Interviewer: What surface does this nanobody cover on its target, a YdhG-like domain-containing protein from a Flavobacteriales bacterium?

The target sequence is: MDNRAIIFQDLKSILSKYADQLAESGNNETTYHLHGTIPARVGKTDYAGIYFASAVIRTKFVALHFFPIYTHVAEFDAIDAIDANLRKCLKGKSCFHIKKDNKDLYKEIKNLLDLGLKVYRQEGWI

The starting nanobody is: QVQLQESGGGLVQAGGSLRLSCAAAGRIDDDYAFGWFRQAPGKEREFVGTMFIAVDLTYYADSVKGRFIISRDNAKNTVYLQMNSLKPEDTAVYYCAAGPFYSLLTGEARYWGQGTQVTVSS

This is the structural model for those sequences.
């Protein structure tokens, strides 16, 4: 029995509560994406909305991609910016491999998303 | 290590179309994107567009939006740049690039191809 569908629906439920402040896209049975809503300049280029986060079903896990780690490195390098259980899921810089239907982990994901939203609001990207 | 090889450049008349290919060899991290950049003689290299392959997202520079389309063949590990309604000011060496998505948006990349020339005659 594959619990990835359960995990994905839980993550999508969490992410979708931010859709009143972020724009959603790629909303289907295997993907869900969130973006900023205000045009922003990054480098020399203007973008209609800056990517924020996604949940995506993968072969052995559900991936949570979280772009604010890239845009606000100092904020997310702080030792307590990412809670301990969620940090153990981090692979590479911004992709968390979620393999368990775990309520403590989901609370930590909500905390991360809230911090991401805070920094995007401070930038004027939402 | 990732190796990138562009192909499909050439000479085309204004108003014409051309499709560039970028073949990737090697392992690509989950959070990487592919991008296209170009450099005209005497100018700085500039961003053309990017595709964040993990999440099906594309972004384009304003100068090419609506005319250029990035796509990917998942089976071949190849990214394409379809260039339509070409103008003489699109004349440049076009580079494929790969790296973290945010870096490509800022004009930086971990890996670069060697470039392919596109010349648009009036």
């Amino acid at each position: 029995m594959d619990n990835r569908a359960i995990i994905f629906q839980d993550l999508k439920s969490i992410l979708s509560k931010y859709a009143d402040q972020l724009a959603e896209s790629g909303n289907n049975e295997t993907t869900y994406h969130l973006h900023g809503t205000i045009p922003a300049r990054v480098g020399k280029t203007d973008y209609a909305g800056i990517y924020f986060a996604s949940a995506v079903i993968r072969t052995k896990f559900v991936a949570l991609h979280f772009f604010p780690i890239y845009t606000h490195v100092a904020e997310f390098d702080a030792i307590d910016a990412i809670d301990a259980n969620l940090r153990k899921c981090l692979k590479g810089k911004s992709c968390f491999h979620i393999k368990k239907d775990n309520k403590d982990l989901y609370k930590e994901i909500k905390n991360l998303l809230d911090l991401g939203l805070k920094v995007y609001r401070q930038e004027g990207w939402i | 290590q990732v190796q990138l090889q562009e192909s499909g450049g050439g000479l085309v008349q204004a108003g014409g179309s051309l499709r560039l290919s970028c073949a990737a060899a090697g392992r690509i991290d989950d959070d990487y994107a592919f991008g296209w950049f170009r450099q005209a003689p005497g100018k700085e290299r500039e961003f053309v567009g990017t595709m964040f392959i993990a999440v099906d997202l594309t972004y384009y520079a304003d100068s090419v939006k609506g005319r250029f389309i990035i796509s990917r063949d998942n089976a071949k590990n190849t990214v394409y740049l379809q260039m339509n309604s070409l103008k003489p000011e699109d004349t440049a060496v076009y580079y494929c690039a790969a790296g973290p998505f945010y870096s490509l948006l800022t004009g930086e990349a971990r890996y670069w191809g060697q470039g392919t020339q596109v010349t648009v005659s009036s």

Designer: It covers strands, loops and a helical stretch rich in aromatic side chains, including the target's Tyr47, Tyr51, Phe67 and Tyr70. All structures and binding effects here are computed, not measured. Residues are numbered sequentially along each chain, without an antibody numbering scheme.

Interviewer: In the binder's CDR1, Asp31 hydrogen-bonds to target Tyr70 and rests against it. What does methionine in place of Asp31 do?

Designer: Predicted affinity falls, and no reliable bound arrangement emerges. Methionine probably cannot stand in for the carboxylate as a hydrogen-bond partner, so the starting design stays.

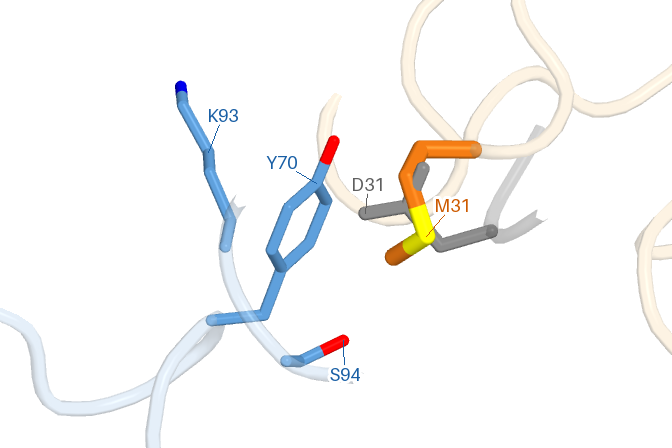
Methionine (new, orange) in place of Asp31 (old, gray), with target Tyr70, Lys93 and Ser94 in blue. Each close-up shows one of several predicted models, with close polar atoms joined by dashes; the text goes by what most predictions agree on, which may be fewer bonds.

Interviewer: In CDR3, Leu105 lies against target Tyr47 and Phe67, and its backbone hydrogen-bonds to Tyr47. What about valine in its place?

Designer: That is a predicted loss, with the binder's placement uncertain. Valine is also hydrophobic, but may be too short to reach both rings.

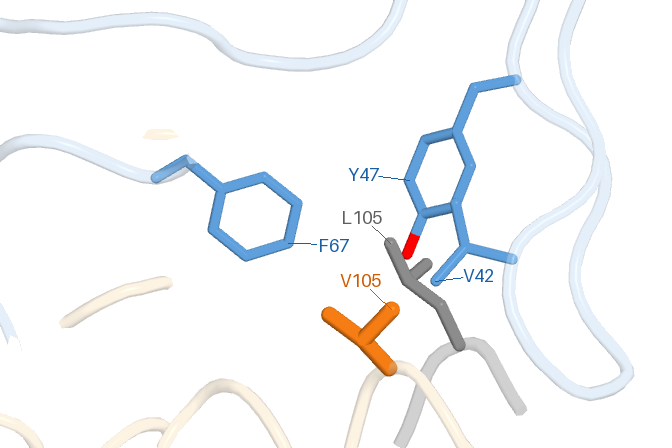
Valine in place of Leu105, with target Val42, Tyr47 and Phe67.

Interviewer: And leucine in place of Phe52, a CDR2 residue that only grazes target His65?

Designer: Predicted affinity rises, making this the best design so far. Leu52 sits against target Tyr51 and His65. Elsewhere, binder Asp30 gains a hydrogen bond to target His97, binder Val55 meets target Ser54, and binder Asp56 forms a salt bridge with target Arg58. Framework Phe47 loses contact with target Thr45 and Tyr47, so the smaller side chain may let the binder settle differently.

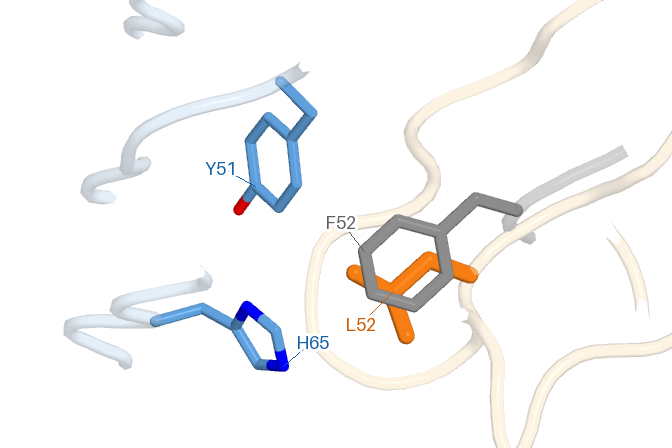
Leucine in place of Phe52, with target Tyr51 and His65.

Interviewer: The next candidate has tyrosine in place of Asp31, tryptophan in place of Tyr59 and histidine in place of Tyr102. What do the old residues touch, and what follows?

Designer: Asp31 contacts target Tyr70 and Lys93. Tyr59, in CDR2, engages target His35, Tyr47 and Tyr51, while Tyr102, in CDR3, covers target Val42, Phe67, Tyr70 and Thr71. Predicted affinity is far lower, with no dependable model of the complex. All three loops change together, so no single replacement can be blamed.

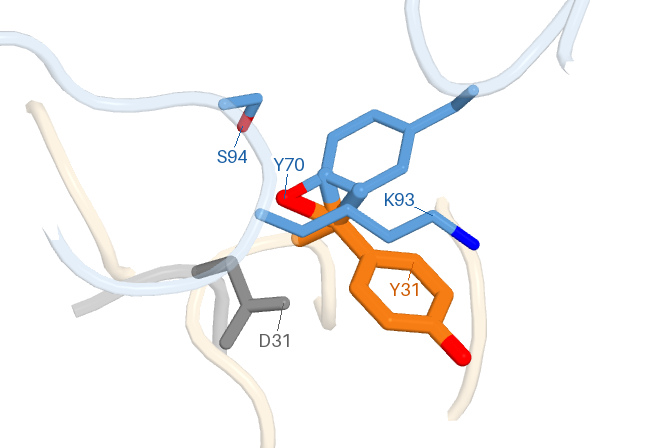
Tyrosine in place of Asp31, with target Tyr70, Lys93 and Ser94.

Interviewer: Consider methionine in place of Phe34, phenylalanine in place of Leu52 and tryptophan in place of Tyr102. Phe34, in CDR1, has no lasting target contact, Leu52 touches target Tyr51 and His65, and Tyr102 covers the patch around target Phe67.

Designer: This brings a large predicted gain, and all three replacements carry forward. Trp102 keeps the tyrosine's partners and adds target Trp125. Met34 makes no lasting contact, and Phe52 leans on target Tyr51. The contacts gained elsewhere with Leu52 disappear, binder Phe47 regains its partners, and binder Tyr59 adds a hydrogen bond to the backbone of target Gly49. The larger indole ring plausibly fills the aromatic patch better, but its contribution is not isolated.

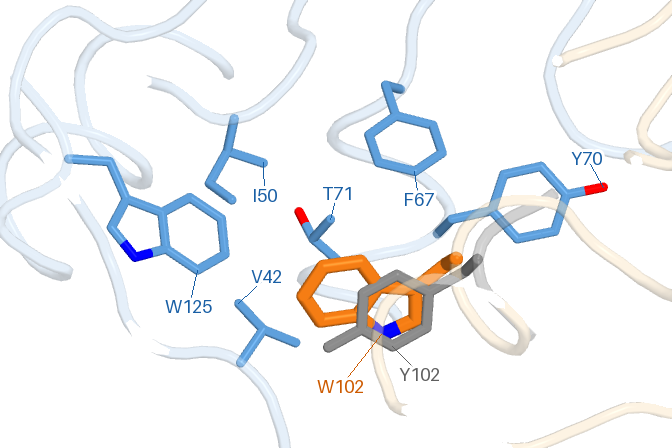
Tryptophan in place of Tyr102, with target Val42, Phe67, Tyr70, Thr71 and Trp125.

Interviewer: Phe101 in CDR3 touches target Tyr51 and Phe67. How does leucine fare in its place?

Designer: Predicted affinity is about the same, and Phe101 stays. Leucine keeps only the Phe67 contact, while binder Val55 loses target His65 and binder Tyr59 loses target His35. The contacts do not explain why this costs so little.

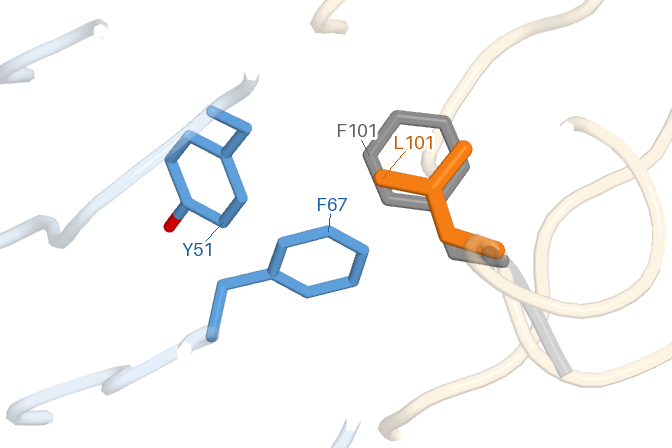
Leucine in place of Phe101, with target Tyr51 and Phe67.

Interviewer: What about asparagine in place of Ala54, leucine in place of Tyr59 and glycine in place of Leu105?

Designer: Ala54, in CDR2, hydrogen-bonds through its backbone to target Arg58. Tyr59 engages target His35, Tyr47, Gly49 and Tyr51, and Leu105 spans target Tyr47 and Phe67. Predicted affinity falls sharply, leaving the binding mode unresolved. Lost packing around Tyr47 may contribute, though the three effects cannot be separated.

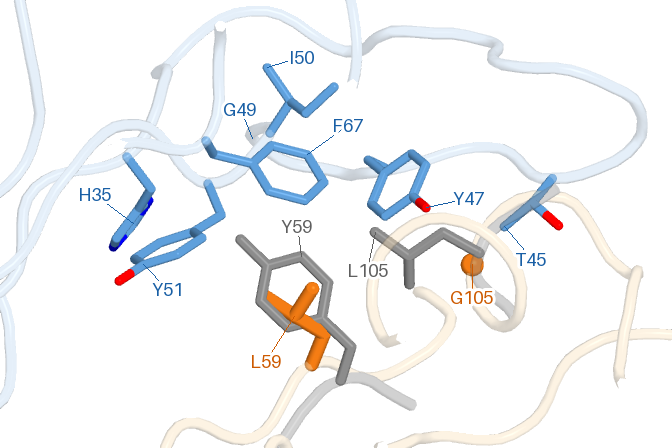
Leucine in place of Tyr59 and glycine in place of Leu105, with target His35, Tyr47, Tyr51 and Phe67.

Interviewer: Take alanine in place of Tyr59 alone. The tyrosine lies against target His35, Tyr47 and Tyr51, and hydrogen-bonds to His35 and the target backbone at Gly49 and Tyr51.

Designer: The predicted loss is large, and the binder cannot be placed reliably. A methyl group offers neither ring nor hydroxyl, which suggests that this mix of packing and hydrogen bonding anchors the interface.

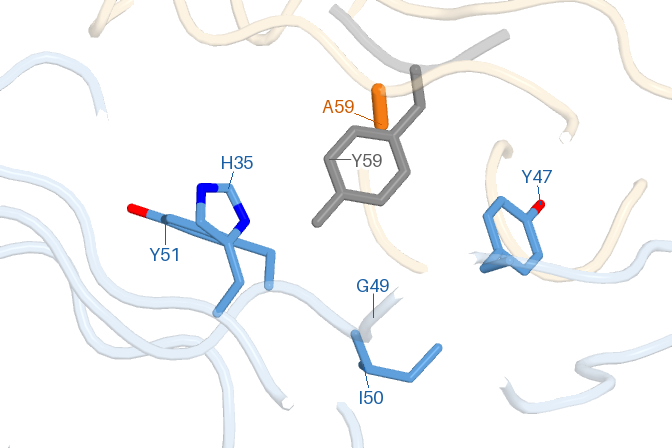
Alanine in place of Tyr59, with target His35, Tyr47, Gly49 and Tyr51.

Interviewer: What happens with asparagine in place of Leu105, against target Tyr47 and Phe67?

Designer: Predicted affinity is much lower, without a convincing bound structure. Asparagine is close to leucine in size, so its polar amide probably suits those rings poorly.

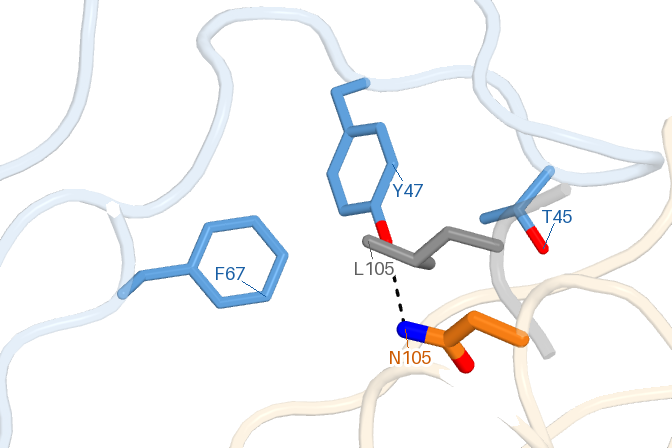
Asparagine in place of Leu105, with target Thr45, Tyr47 and Phe67.

Interviewer: And glutamate in place of Asp31, which touches and hydrogen-bonds to target Tyr70?

Designer: Predicted affinity is higher, and this becomes the best design so far. Glu31 keeps the hydrogen bond to Tyr70 and lies along target Lys93 and Ser94, bonding to both backbones and the serine side chain. One extra methylene seems to bring the carboxylate within reach of that loop's hydrogen-bond donors.

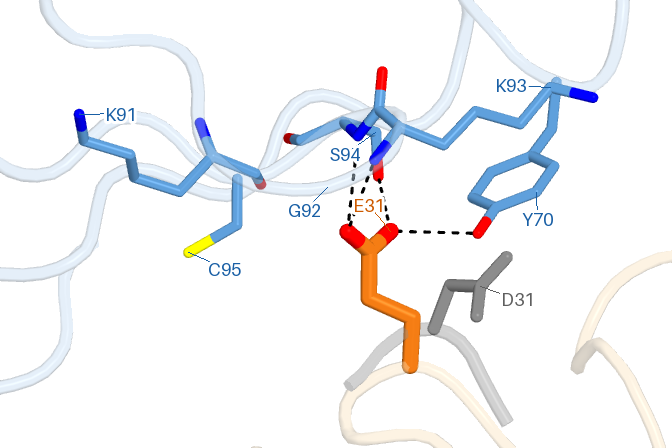
Glutamate in place of Asp31, with target Tyr70 and Lys91 through Cys95.

Interviewer: Leu104 in CDR3 just brushes target Tyr47. Does isoleucine in its place matter?

Designer: Predicted affinity is essentially unchanged, so Leu104 remains. Isoleucine makes the same glancing contact, and binder Glu31 adds packing against target Tyr70. The position is probably too peripheral to distinguish these isomers.

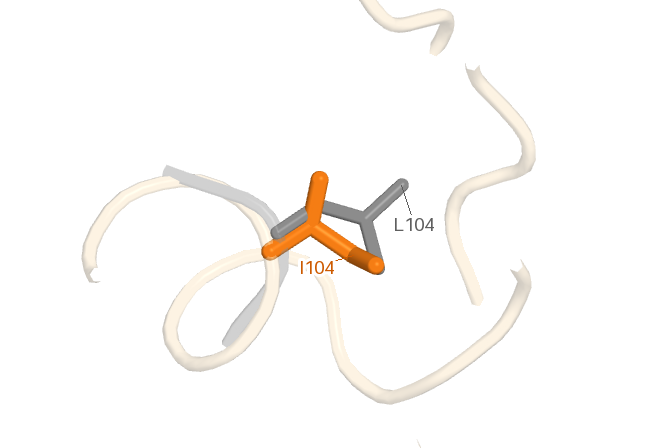
Isoleucine in place of Leu104, with no target residue near enough to draw.

Interviewer: What of arginine in place of Trp102, which covers target Val42, Phe67, Tyr70, Thr71 and Trp125?

Designer: A large predicted loss follows, with no trustworthy placement. Arginine is long, but it likely brings a poorly compensated charge into a mostly hydrophobic patch.

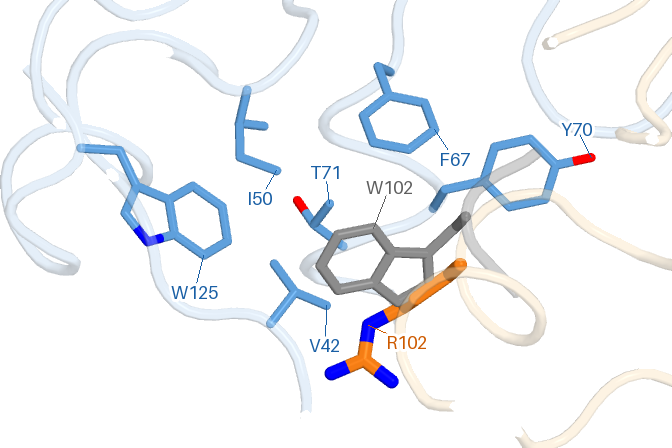
Arginine in place of Trp102, with target Val42, Phe67, Tyr70 and Trp125.

Interviewer: Binder Glu31 bonds to target Tyr70, Lys93 and Ser94. How does threonine do in its place?

Designer: Predicted affinity falls steeply. Threonine only skims Tyr70, and appears to lack both the reach and the carboxylate to engage the loop.

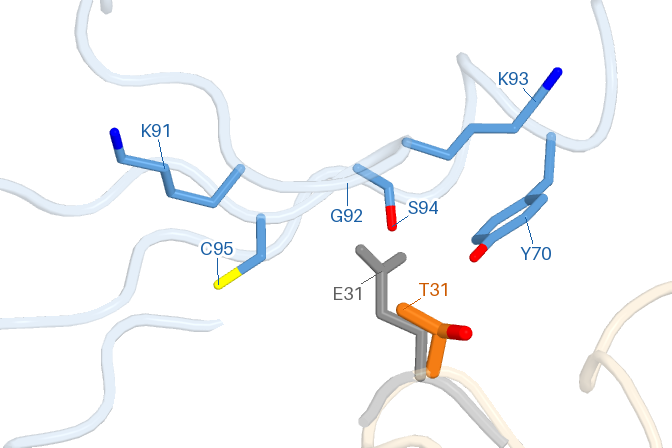
Threonine in place of Glu31, with target Tyr70, Lys93 and Ser94.

Interviewer: And serine in place of Leu105, the partner of target Tyr47 and Phe67?

Designer: Predicted affinity is far lower, and the complex is poorly defined. Serine could in principle keep the backbone hydrogen bond, so the missing hydrophobic bulk is the likelier cause.

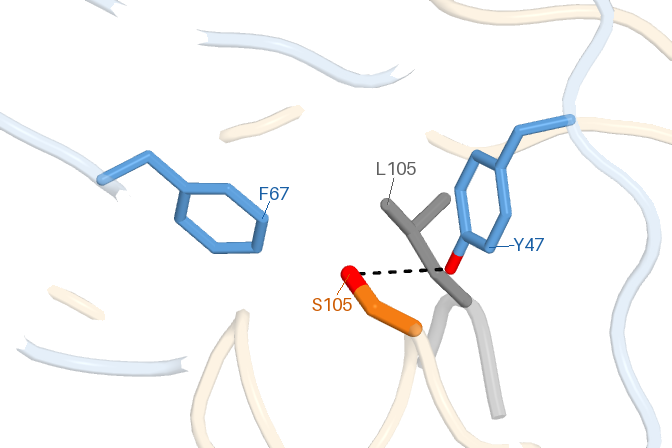
Serine in place of Leu105, with target Tyr47 and Phe67.

Interviewer: Another candidate has aspartate in place of Glu31, isoleucine in place of Val55 and arginine in place of Trp102. How does it compare?

Designer: Glu31 holds target Tyr70, Lys93 and Ser94. Val55, in CDR2, rests on target strand residues His33, Val56 and His65, and Trp102 covers the aromatic patch. The predicted loss is large, with no clear binding mode. Arg102 alone gives a large loss too, so the other two replacements cannot be judged here.

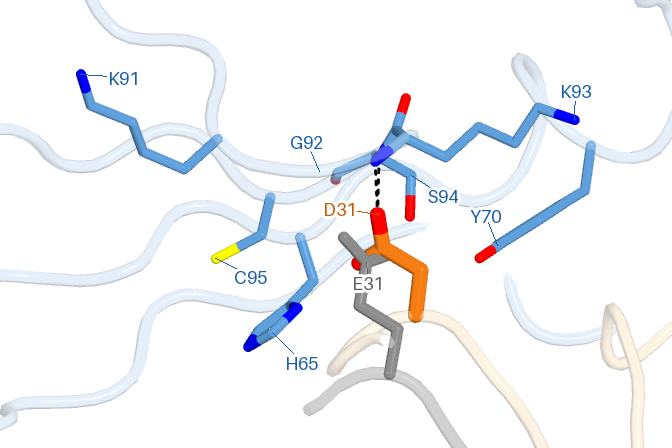
Aspartate in place of Glu31, with target His65, Tyr70, Lys93 and Ser94.

Interviewer: What about tyrosine in place of Glu31, where the glutamate bonds to target Tyr70, Lys93 and Ser94?

Designer: Predicted affinity falls a long way. The ring makes only faint contact with Tyr70, and the loop's hydrogen bonds are gone. Length without a carboxylate is apparently not enough.

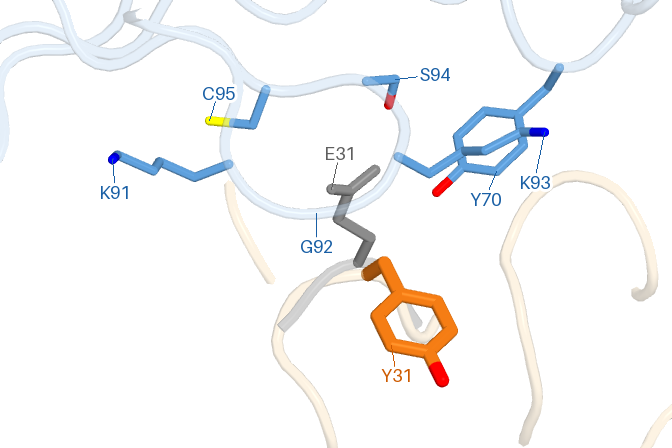
Tyrosine in place of Glu31, with target Tyr70 and Lys91 through Cys95.

Interviewer: Suppose we have isoleucine in place of Val55, leucine in place of Phe101 and arginine in place of Trp102. The old residues touch the target's strands, its Tyr51 and Phe67, and its aromatic patch, respectively.

Designer: Predicted affinity is much lower, and no new contacts can be trusted. Leu101 alone was about neutral earlier, so Arg102 could account for this, leaving the effect of Ile55 unknown.

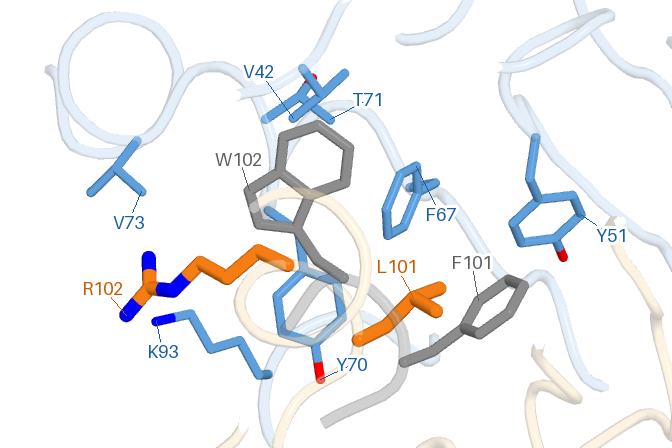
Arginine in place of Trp102 and leucine in place of Phe101, with target Val42, Tyr51, Phe67 and Tyr70.

Interviewer: And aspartate in place of Glu31, leucine in place of Phe101 and arginine in place of Trp102? Glu31 holds the target's Lys93 loop, and the other two share target Phe67.

Designer: That gives a large predicted loss, with the binder's position undetermined. The shorter acid may contribute, but every candidate carrying Arg102 shows such a loss.

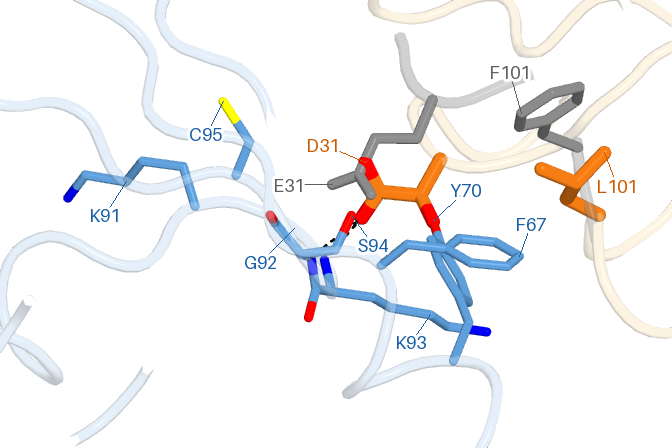
Aspartate in place of Glu31 and leucine in place of Phe101, with target Phe67, Tyr70, Lys93 and Ser94.

Interviewer: Which design comes out best overall?

Designer: The one with glutamate in place of Asp31, methionine in place of Phe34 and tryptophan in place of Tyr102. Its predicted affinity is far higher than the starting design's, and its interface is modelled with moderate confidence.

Its sequence is: QVQLQESGGGLVQAGGSLRLSCAAAGRIDDEYAMGWFRQAPGKEREFVGTMFIAVDLTYYADSVKGRFIISRDNAKNTVYLQMNSLKPEDTAVYYCAAGPFWSLLTGEARYWGQGTQVTVSS

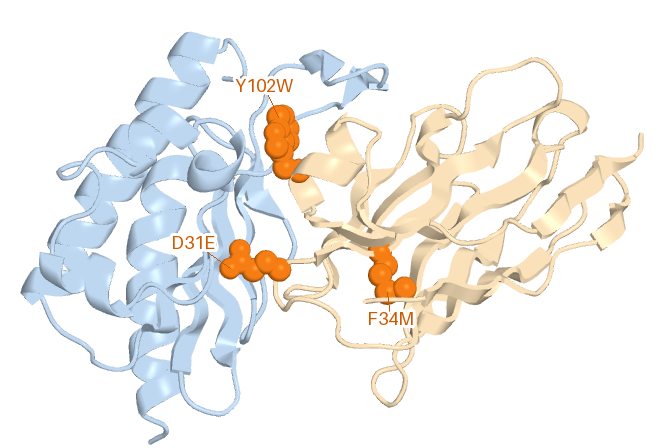
The whole complex, with the target pale blue, the binder pale orange and the side chains that differ from the start as orange spheres.

Interviewer: So what does this target want from a binder?

Designer: The predictions favor hydrophobic packing on its aromatic residues, together with well-placed hydrogen bonds. On the binder, that means glutamate at 31 to reach target Lys93 and Ser94, tyrosine at 59 to pack and bond around target His35 and Tyr51, and leucine at 105 against target Tyr47 and Phe67. Position 102 appears to need a large aromatic, with tryptophan in the best design, although its benefit is never separated from the accompanying replacements. Similar hydrophobic residues are tolerated at 101 and 104.

The predictions argue against removing the carboxylate at 31, trimming 59 to alanine, putting arginine at 102, or making 105 shorter or polar.